# Mutating a minibinder against an HD domain protein

The target is an HD domain protein from Hoylesella buccalis.

Target sequence: MNNFDELRDKAMQIATEVHKTQVDKGGKPYIGHPLRVEKLCQDDDSKIVALLHDTIEDGDITAEYLLTQGFPTYIVDAVLSVSRNKGEDYFDFIQRSKANPIGRIG

Starting binder sequence: SFNNYFNAFMIHMFREMDDDVLDEAEKLRKKYQSLPKSERKKVAKKILENEIKDPDVKIAFAMLIIQNIIASGEDDKEFIKWLIKLIKSLLN

Here is the predicted structure of the unmutated complex.
Amino acid sequence: MNNFDELRDKAMQIATEVHKTQVDKGGKPYIGHPLRVEKLCQDDDSKIVALLHDTIEDGDITAEYLLTQGFPTYIVDAVLSVSRNKGEDYFDFIQRSKANPIGRIG
Amino acid sequence: SFNNYFNAFMIHMFREMDDDVLDEAEKLRKKYQSLPKSERKKVAKKILENEIKDPDVKIAFAMLIIQNIIASGEDDKEFIKWLIKLIKSLLN
């Protein structure tokens, strides 16, 4: 078992607990939404962020708690960023940053 | 890195989308990835321009294509630029 498998299992446990009583618009378990987002992600780190992306906003989970569970800082920062930022801000941020292939393309 | 920032943007956008949109985008991603590499750009442009009614599905599919190009290490800057322009036009 590698570090991703361990982190994914833990992310799944946390997301399942946070969302256990939530339902979507169709009355189905809300956990289906983060699972769909995870399925769409093509790399391990993004999959973990996808599973956790609503746990801070929708649950009483803190960034500190996620750190205690062994998630590295860059994962926790990404979860916070997804929860608090508007999508268009990332495009603007990407255009301004030094690691910005979009800026070089455009 | 750009991959990390783009992935966060993509997840943020998916957070706001209905599961129907995400399911349709997944179908389109699978179709795209099943194509020979030489056909992908042509077919993706056709789908994005002519075959998708829901702007959220267009945005989601375009983002998935960008992620695939970046993850594969391909250097198709012109196609990525085209996809980004499409996403920006749909967010207005």

All structures, and all gains, losses and ties in binding, are computed rather than measured.

## 1. F14→L and K77→L

Binder F14, in helix 1, rests against target V37 and L40, while binder K77 has no steady partner. In the double mutant, the predicted hold is essentially unchanged, so the starting design remains the incumbent, the best so far and the basis of the next mutant. L14 keeps its predecessor's contacts, suggesting that this patch needs no aromatic ring. L77 reaches target P101 and I102 without evident benefit.

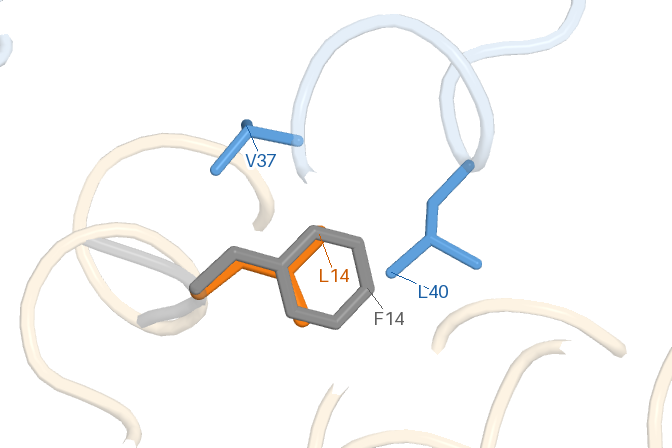
F14→L beside target V37 and L40, with the old side chain gray, the new one orange and target residues blue. In every panel, a dashed line is a polar contact in that particular model; the text follows the consensus of the predictions, so the two can differ.

## 2. I84→V

Binder I84, in helix 5, touches target F91. Following I84→V, computed binding is about the same, and the incumbent stays. Valine still meets target F91 and adds Q95, so the lost carbon appears dispensable.

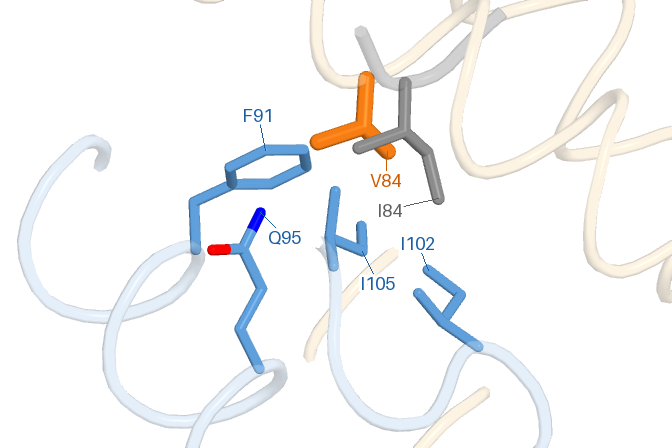
I84→V with target F91, Q95, I102 and I105.

## 3. F9→Y and L22→K

Binder F9 lies against target G87, Y90 and F91, and binder L22, in helix 2, against target R36 and L40. With both mutations, the binder is predicted to hold far less firmly, and the pair is discarded. No reliable complex emerges. Lysine may be repelled by target R36, although the tyrosine could also contribute.

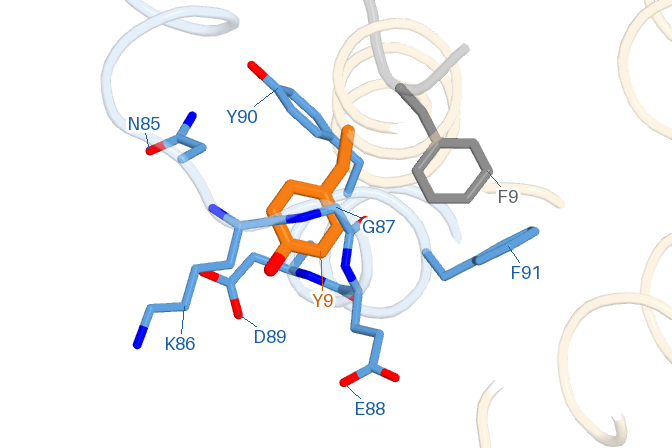
F9→Y, overlaid on the earlier design's pose, near target G87, Y90 and F91.

## 4. F2→R and D23→T

Binder F2 has no lasting contact, whereas binder D23 forms a salt bridge with target R36. In this mutant, the modelled hold is about as strong, and the incumbent stands. The binder shifts, R2 finds no partner, and T23 only grazes target R36. This salt bridge therefore seems expendable.

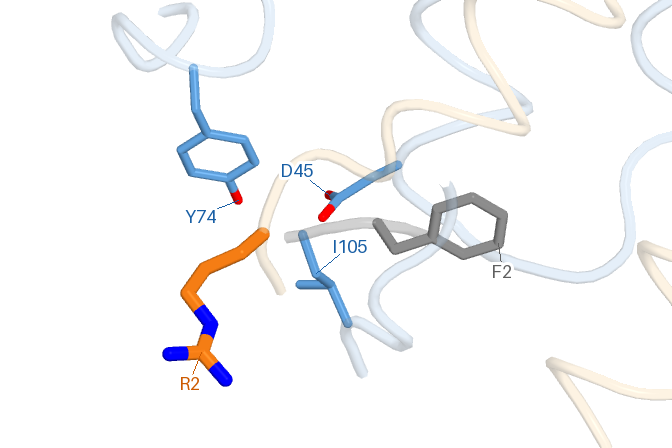
F2→R with target D45, Y74 and I105, the old binder overlaid on the new pose.

## 5. D19→E

Binder D19, in helix 2, hydrogen-bonds to target H33 and pairs with target R36, close to the like charge of target D24. Following D19→E, predicted binding is reduced, so aspartate stays. Glutamate preserves the salt bridge, but both it and the backbone of binder R15 lose their bonds to target H33. Charge alone seems insufficient: the extra methylene probably misplaces the carboxylate.

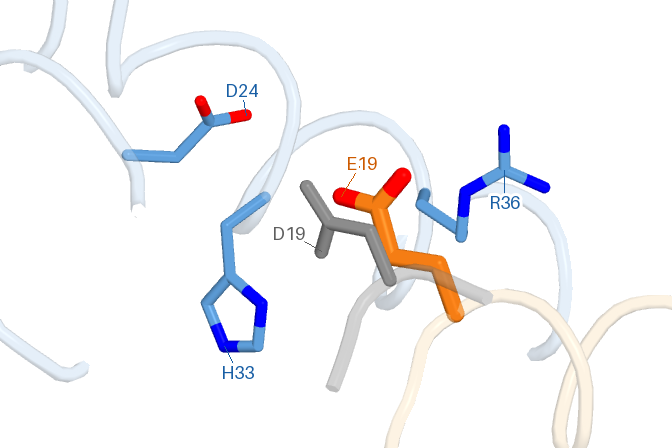
D19→E with target D24, H33 and R36.

## 6. Y5→E

Binder Y5, early in helix 1, leans on target F93. With Y5→E, the binder is predicted to hold more firmly, and this mutant becomes the incumbent. E5 touches target S97, while binder R15 settles against its salt-bridge partner, target D54. These small changes do not clearly explain the gain.

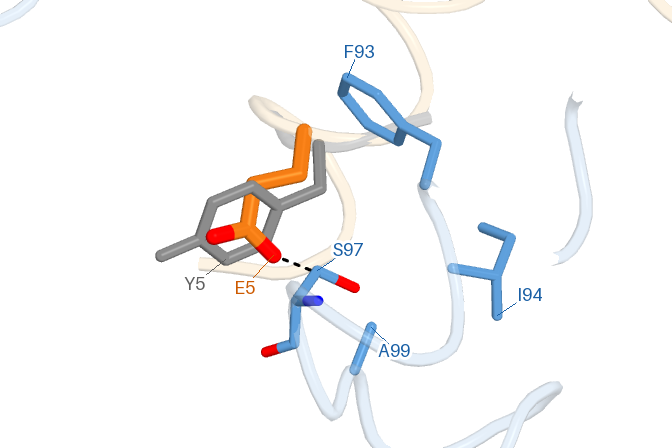
Y5→E with target F93, I94, S97 and A99.

## 7. F6→L

In the incumbent, binder F6 contacts target Y90. In the F6→L mutant, the computed hold is weaker, so phenylalanine is retained. L6 meets target F93 instead, and binder I11 and H12 lose touch with target S46 and V82, respectively. The ring may help seat helix 1.

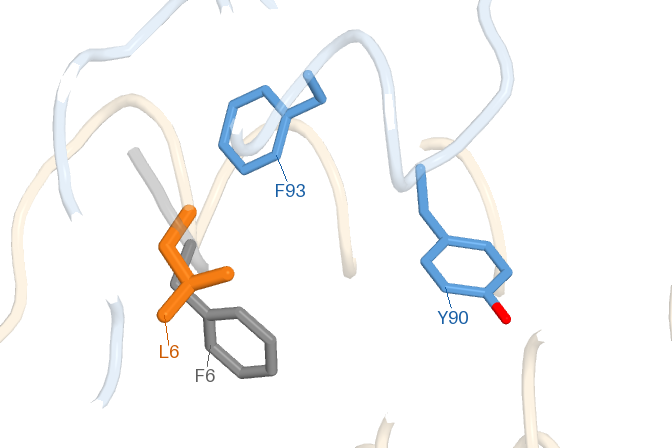
F6→L with target Y90 and F93.

## 8. F14→Q and L22→A

Binder F14 and L22 converge on target L40, with F14 also covering target V37. Following the two mutations, predicted binding is greatly reduced, and neither is kept. The binder cannot be placed with confidence. Making one side chain polar and shortening the other plausibly dismantles a shared hydrophobic patch, though their effects cannot be separated.

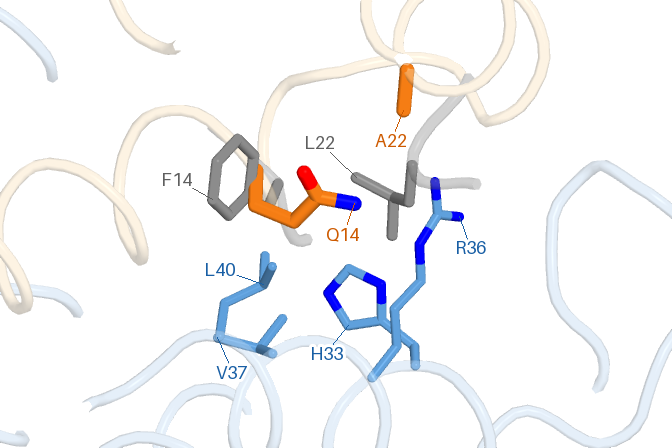
F14→Q and L22→A with target H33, R36, V37 and L40.

## 9. H12→R and E16→Q

Binder H12 hydrogen-bonds to the target backbone at V82 and N85, while binder E16 lacks a steady contact. With these mutations, the binder is expected to hold more firmly, and both enter the incumbent. R12 bonds to the side chain and backbone of target S81 and still touches target V82, while Q16 stays free. Arginine's reach and hydrogen-bond donors may suit this site, but removing the charge at binder position 16 could also matter.

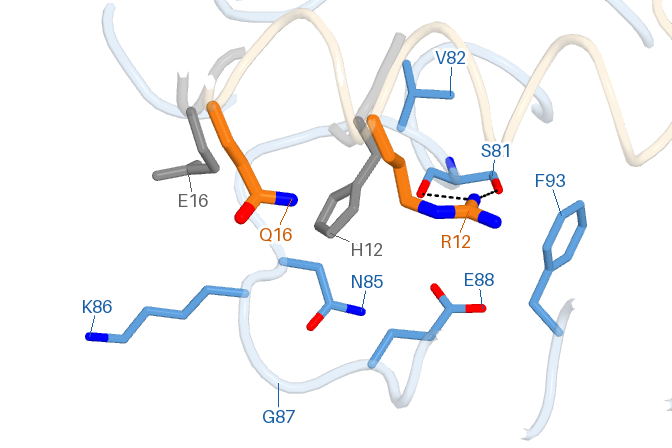
H12→R and E16→Q with target S81, V82, N85 and F93.

## 10. F14→Y and L22→F

Binder F14 sits on target V37 and L40, and binder L22 on target R36 and L40. In this mutant, the predicted hold is much weaker, and the incumbent is kept. No dependable bound arrangement is found. The patch may not readily accept the added hydroxyl, the added ring, or both.

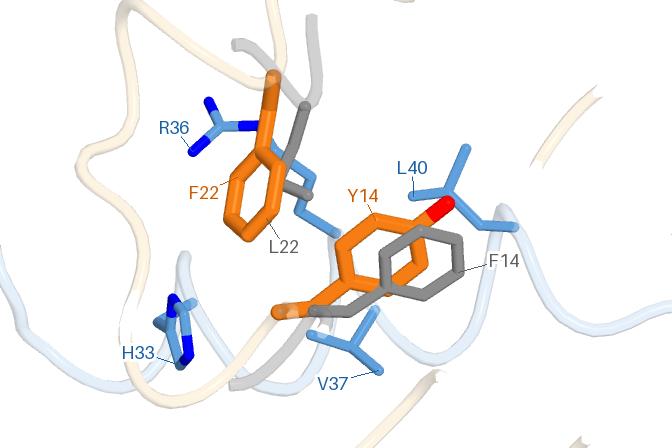
F14→Y and L22→F with target H33, R36, V37 and L40.

## 11. L22→E

Here binder L22, which adjoins target R36 and L40, changes alone. Following L22→E, computed binding falls sharply, so leucine stays. The complex is too uncertain to reveal contacts. Although glutamate might in principle pair with target R36, the site apparently needs a nonpolar surface against target L40 and the arginine's aliphatic stem.

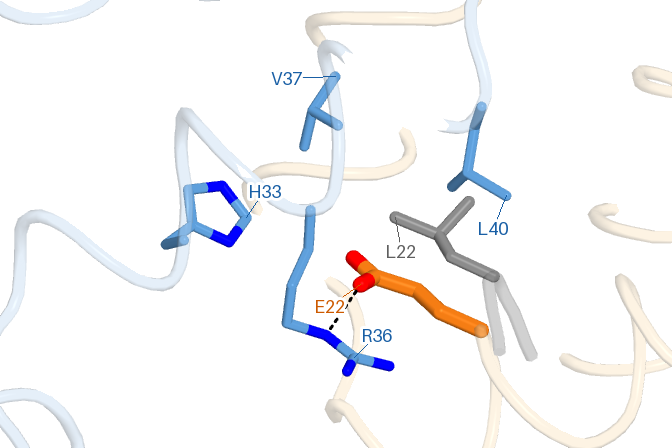
L22→E with target H33, R36, V37 and L40.

## 12. R12→L and I84→E

Binder R12 bonds to target S81, while binder I84 now only brushes target I94 and I102. With both replaced, the binder is predicted to hold less firmly, and the mutant is dropped. L12 touches target N85, and E84 bonds to target Y90 and meets F91. Losing arginine's hydrogen bonds is a likely cause, though it is not isolated.

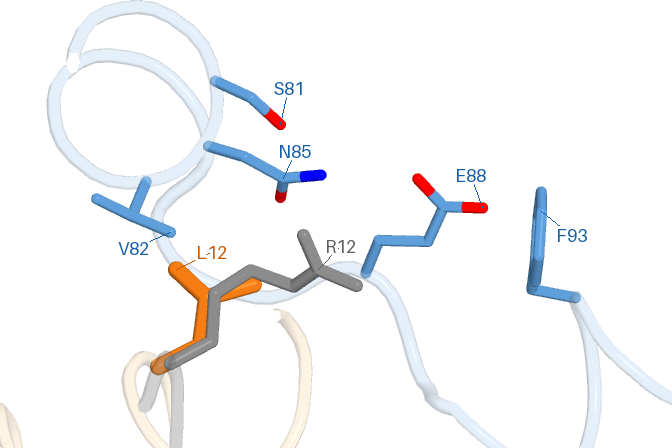
R12→L with target S81, V82 and N85.

## 13. E5→Y and A8→V

Binder E5 now lies against target F93, and binder A8 scarcely reaches target S81 and V82. In this mutant, the modelled hold is essentially unchanged, and the incumbent remains. Y5 contacts target F93 and V8 contacts target V82, but hydrogen bonds to target Q42, D43 and S81 are lost. The mutations may offset each other, or glutamate's earlier advantage may depend on context.

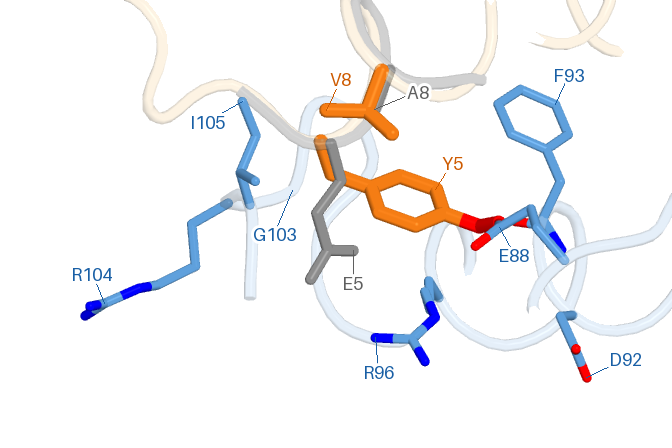
E5→Y and A8→V with target E88, D92, F93 and R96.

## 14. A8→L and I84→K

Binder A8 makes only glancing contact with target S81 and V82, as binder I84 does with target I94 and I102. Following these mutations, predicted binding is enhanced, giving a new incumbent. The binder shifts, with L8 reaching target A78 and K84 lying along target I102. Binder F9, R12 and R15 gain target P101, S97 and F93, respectively. The longer side chains may fill gaps, but neither can be credited alone.

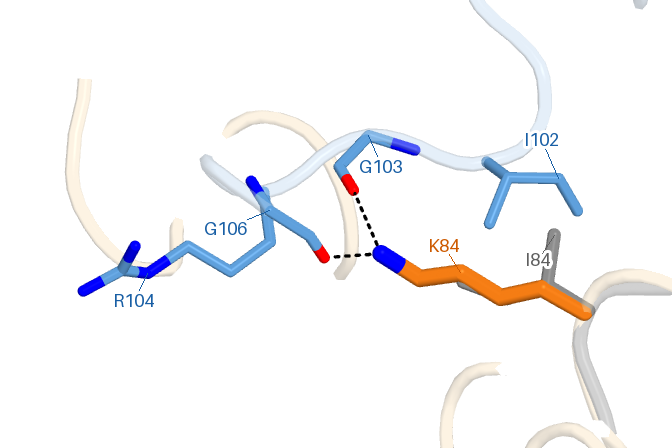
I84→K with target I102, G103 and R104, the old binder overlaid on the new pose.

## 15. L64→R and L91→N

Binder L64, in helix 4, touches target L40, and binder L91 skims target K98 and P101. With both mutations, the binder is predicted to hold about as firmly, so neither is adopted. R64 hydrogen-bonds to target Q42 and the backbone of target L40, while N91 is unengaged. The binder shifts, and contacts lost along helix 1 may cancel the new bonds.

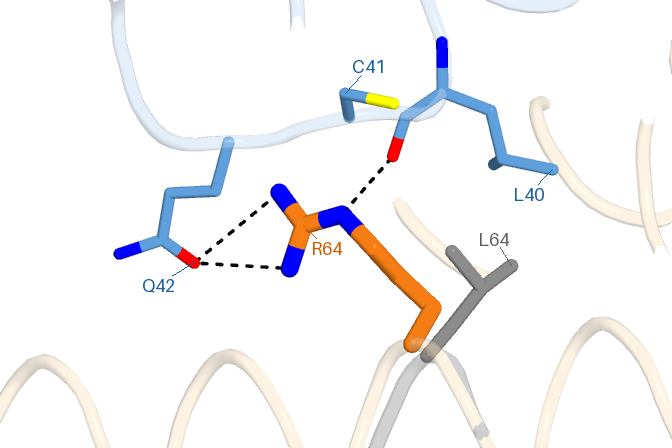
L64→R with target L40, C41 and Q42.

## 16. F14→L and E26→I

Binder F14 covers target V37 and L40, and binder E26 flanks target K39 and L40. In this mutant, the computed hold is much the same, and the incumbent stands. Both replacements keep those partners, suggesting that nonpolar contact matters more here than the ring or the charge.

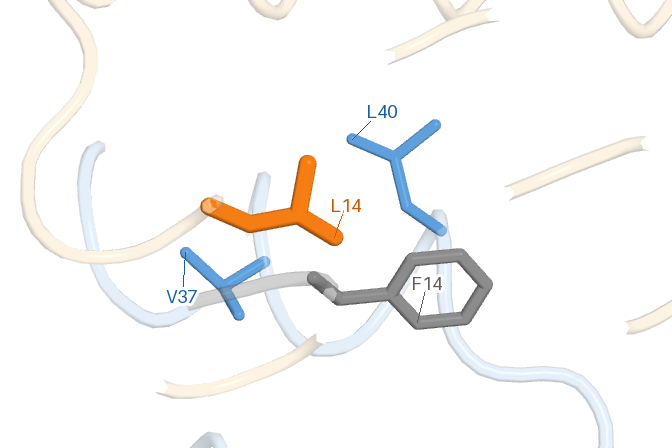
F14→L with target V37 and L40.

## 17. I70→M

Binder I70, in helix 4, makes no persistent contact with the target. Following I70→M, predicted binding is essentially unaltered, and isoleucine stays. Methionine also remains off the interface, which probably explains the tie.

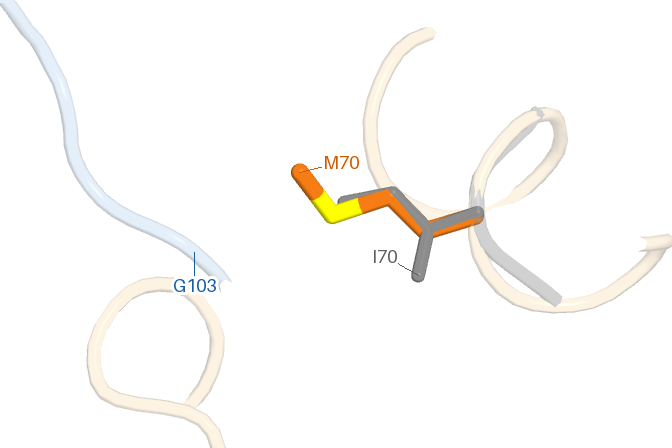
I70→M with target G103, the old binder overlaid on the new pose.

## 18. D19→T and A71→L

Binder D19 engages target H33 and R36, while binder A71 just reaches target Q42. With these mutations, the binder is expected to hold less firmly, and both are set aside. T19 still touches target R36 but forms neither the salt bridge nor the bond to target H33. L71 meets target Q42 and D43, apparently without making up the loss.

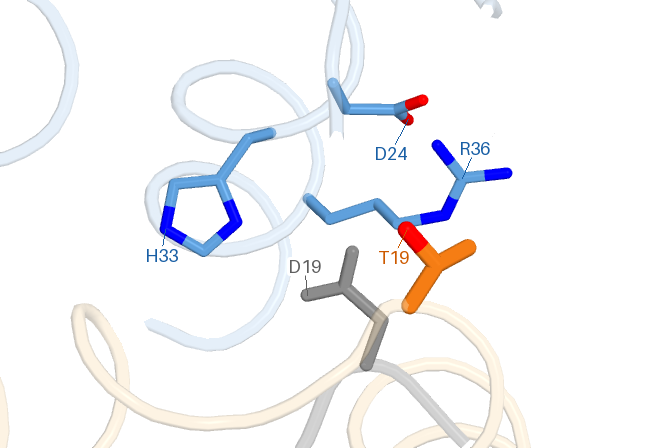
D19→T with target D24, H33 and R36.

## 19. R15→N and L22→F

Binder R15 forms salt bridges with target D54 and E57 and rests on target H53 and F93. Binder L22 adjoins target R36 and L40. In this mutant, the predicted hold is far weaker, and the incumbent is retained. N15 hydrogen-bonds to target H53 but cannot replace the salt bridges. F22 spreads onto target H33 and V37, perhaps crowding binder D19, which no longer rests on that histidine. Either mutation could account for the loss.

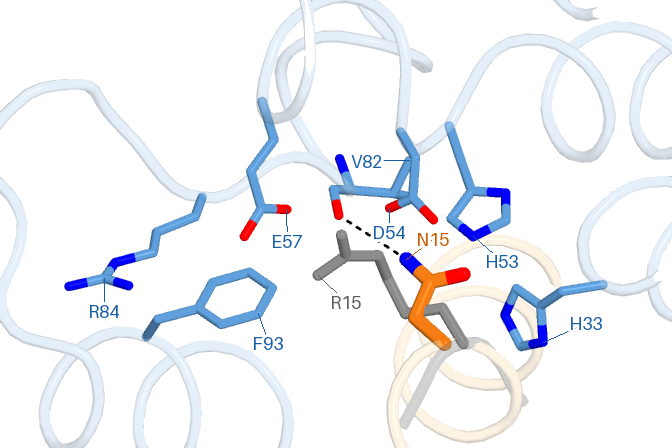
R15→N with target H33, H53, D54, E57 and V82.

## The resulting design and the target's preferences

The best design is mutant 14, which carries Y5→E, A8→L, H12→R, E16→Q and I84→K. It is predicted to bind far better than the starting design, with a confidently modelled interface.

Final binder sequence: SFNNEFNLFMIRMFRQMDDDVLDEAEKLRKKYQSLPKSERKKVAKKILENEIKDPDVKIAFAMLIIQNIIASGEDDKEFIKWLKKLIKSLLN

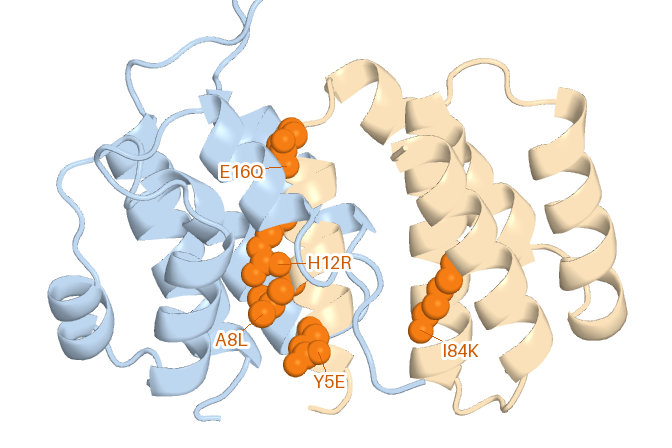
The final complex, with the target pale blue, the binder pale orange and side chains that differ from the start as orange spheres.

The predictions favor an interface carried by binder helices 1 and 2. The target's V37 and L40 patch calls for leucine at binder position 22 and a nonpolar residue, phenylalanine or leucine, at 14. Beside it, the short aspartate at binder position 19 suits target H33 and R36, and arginine at 15 complements target D54 and E57, although that arginine is never changed alone. Binder N7, I11 and Q67 also make recurring contacts, but their alternatives are untested.

The predicted gains come with arginine at binder position 12, bonded to target S81, together with glutamine at 16, and with leucine at 8 together with lysine at 84. Glutamate at 5 and phenylalanine at 6 are favored where each is tested alone. Binder positions 2, 23, 26, 64, 70, 77 and 91 tolerate the replacements tried.

The predictions argue against charge at binder position 22 and against lengthening D19. Less directly, through paired mutations, they disfavor resizing L22, adding polarity at 14, and removing the charged groups at 12, 15 and 19.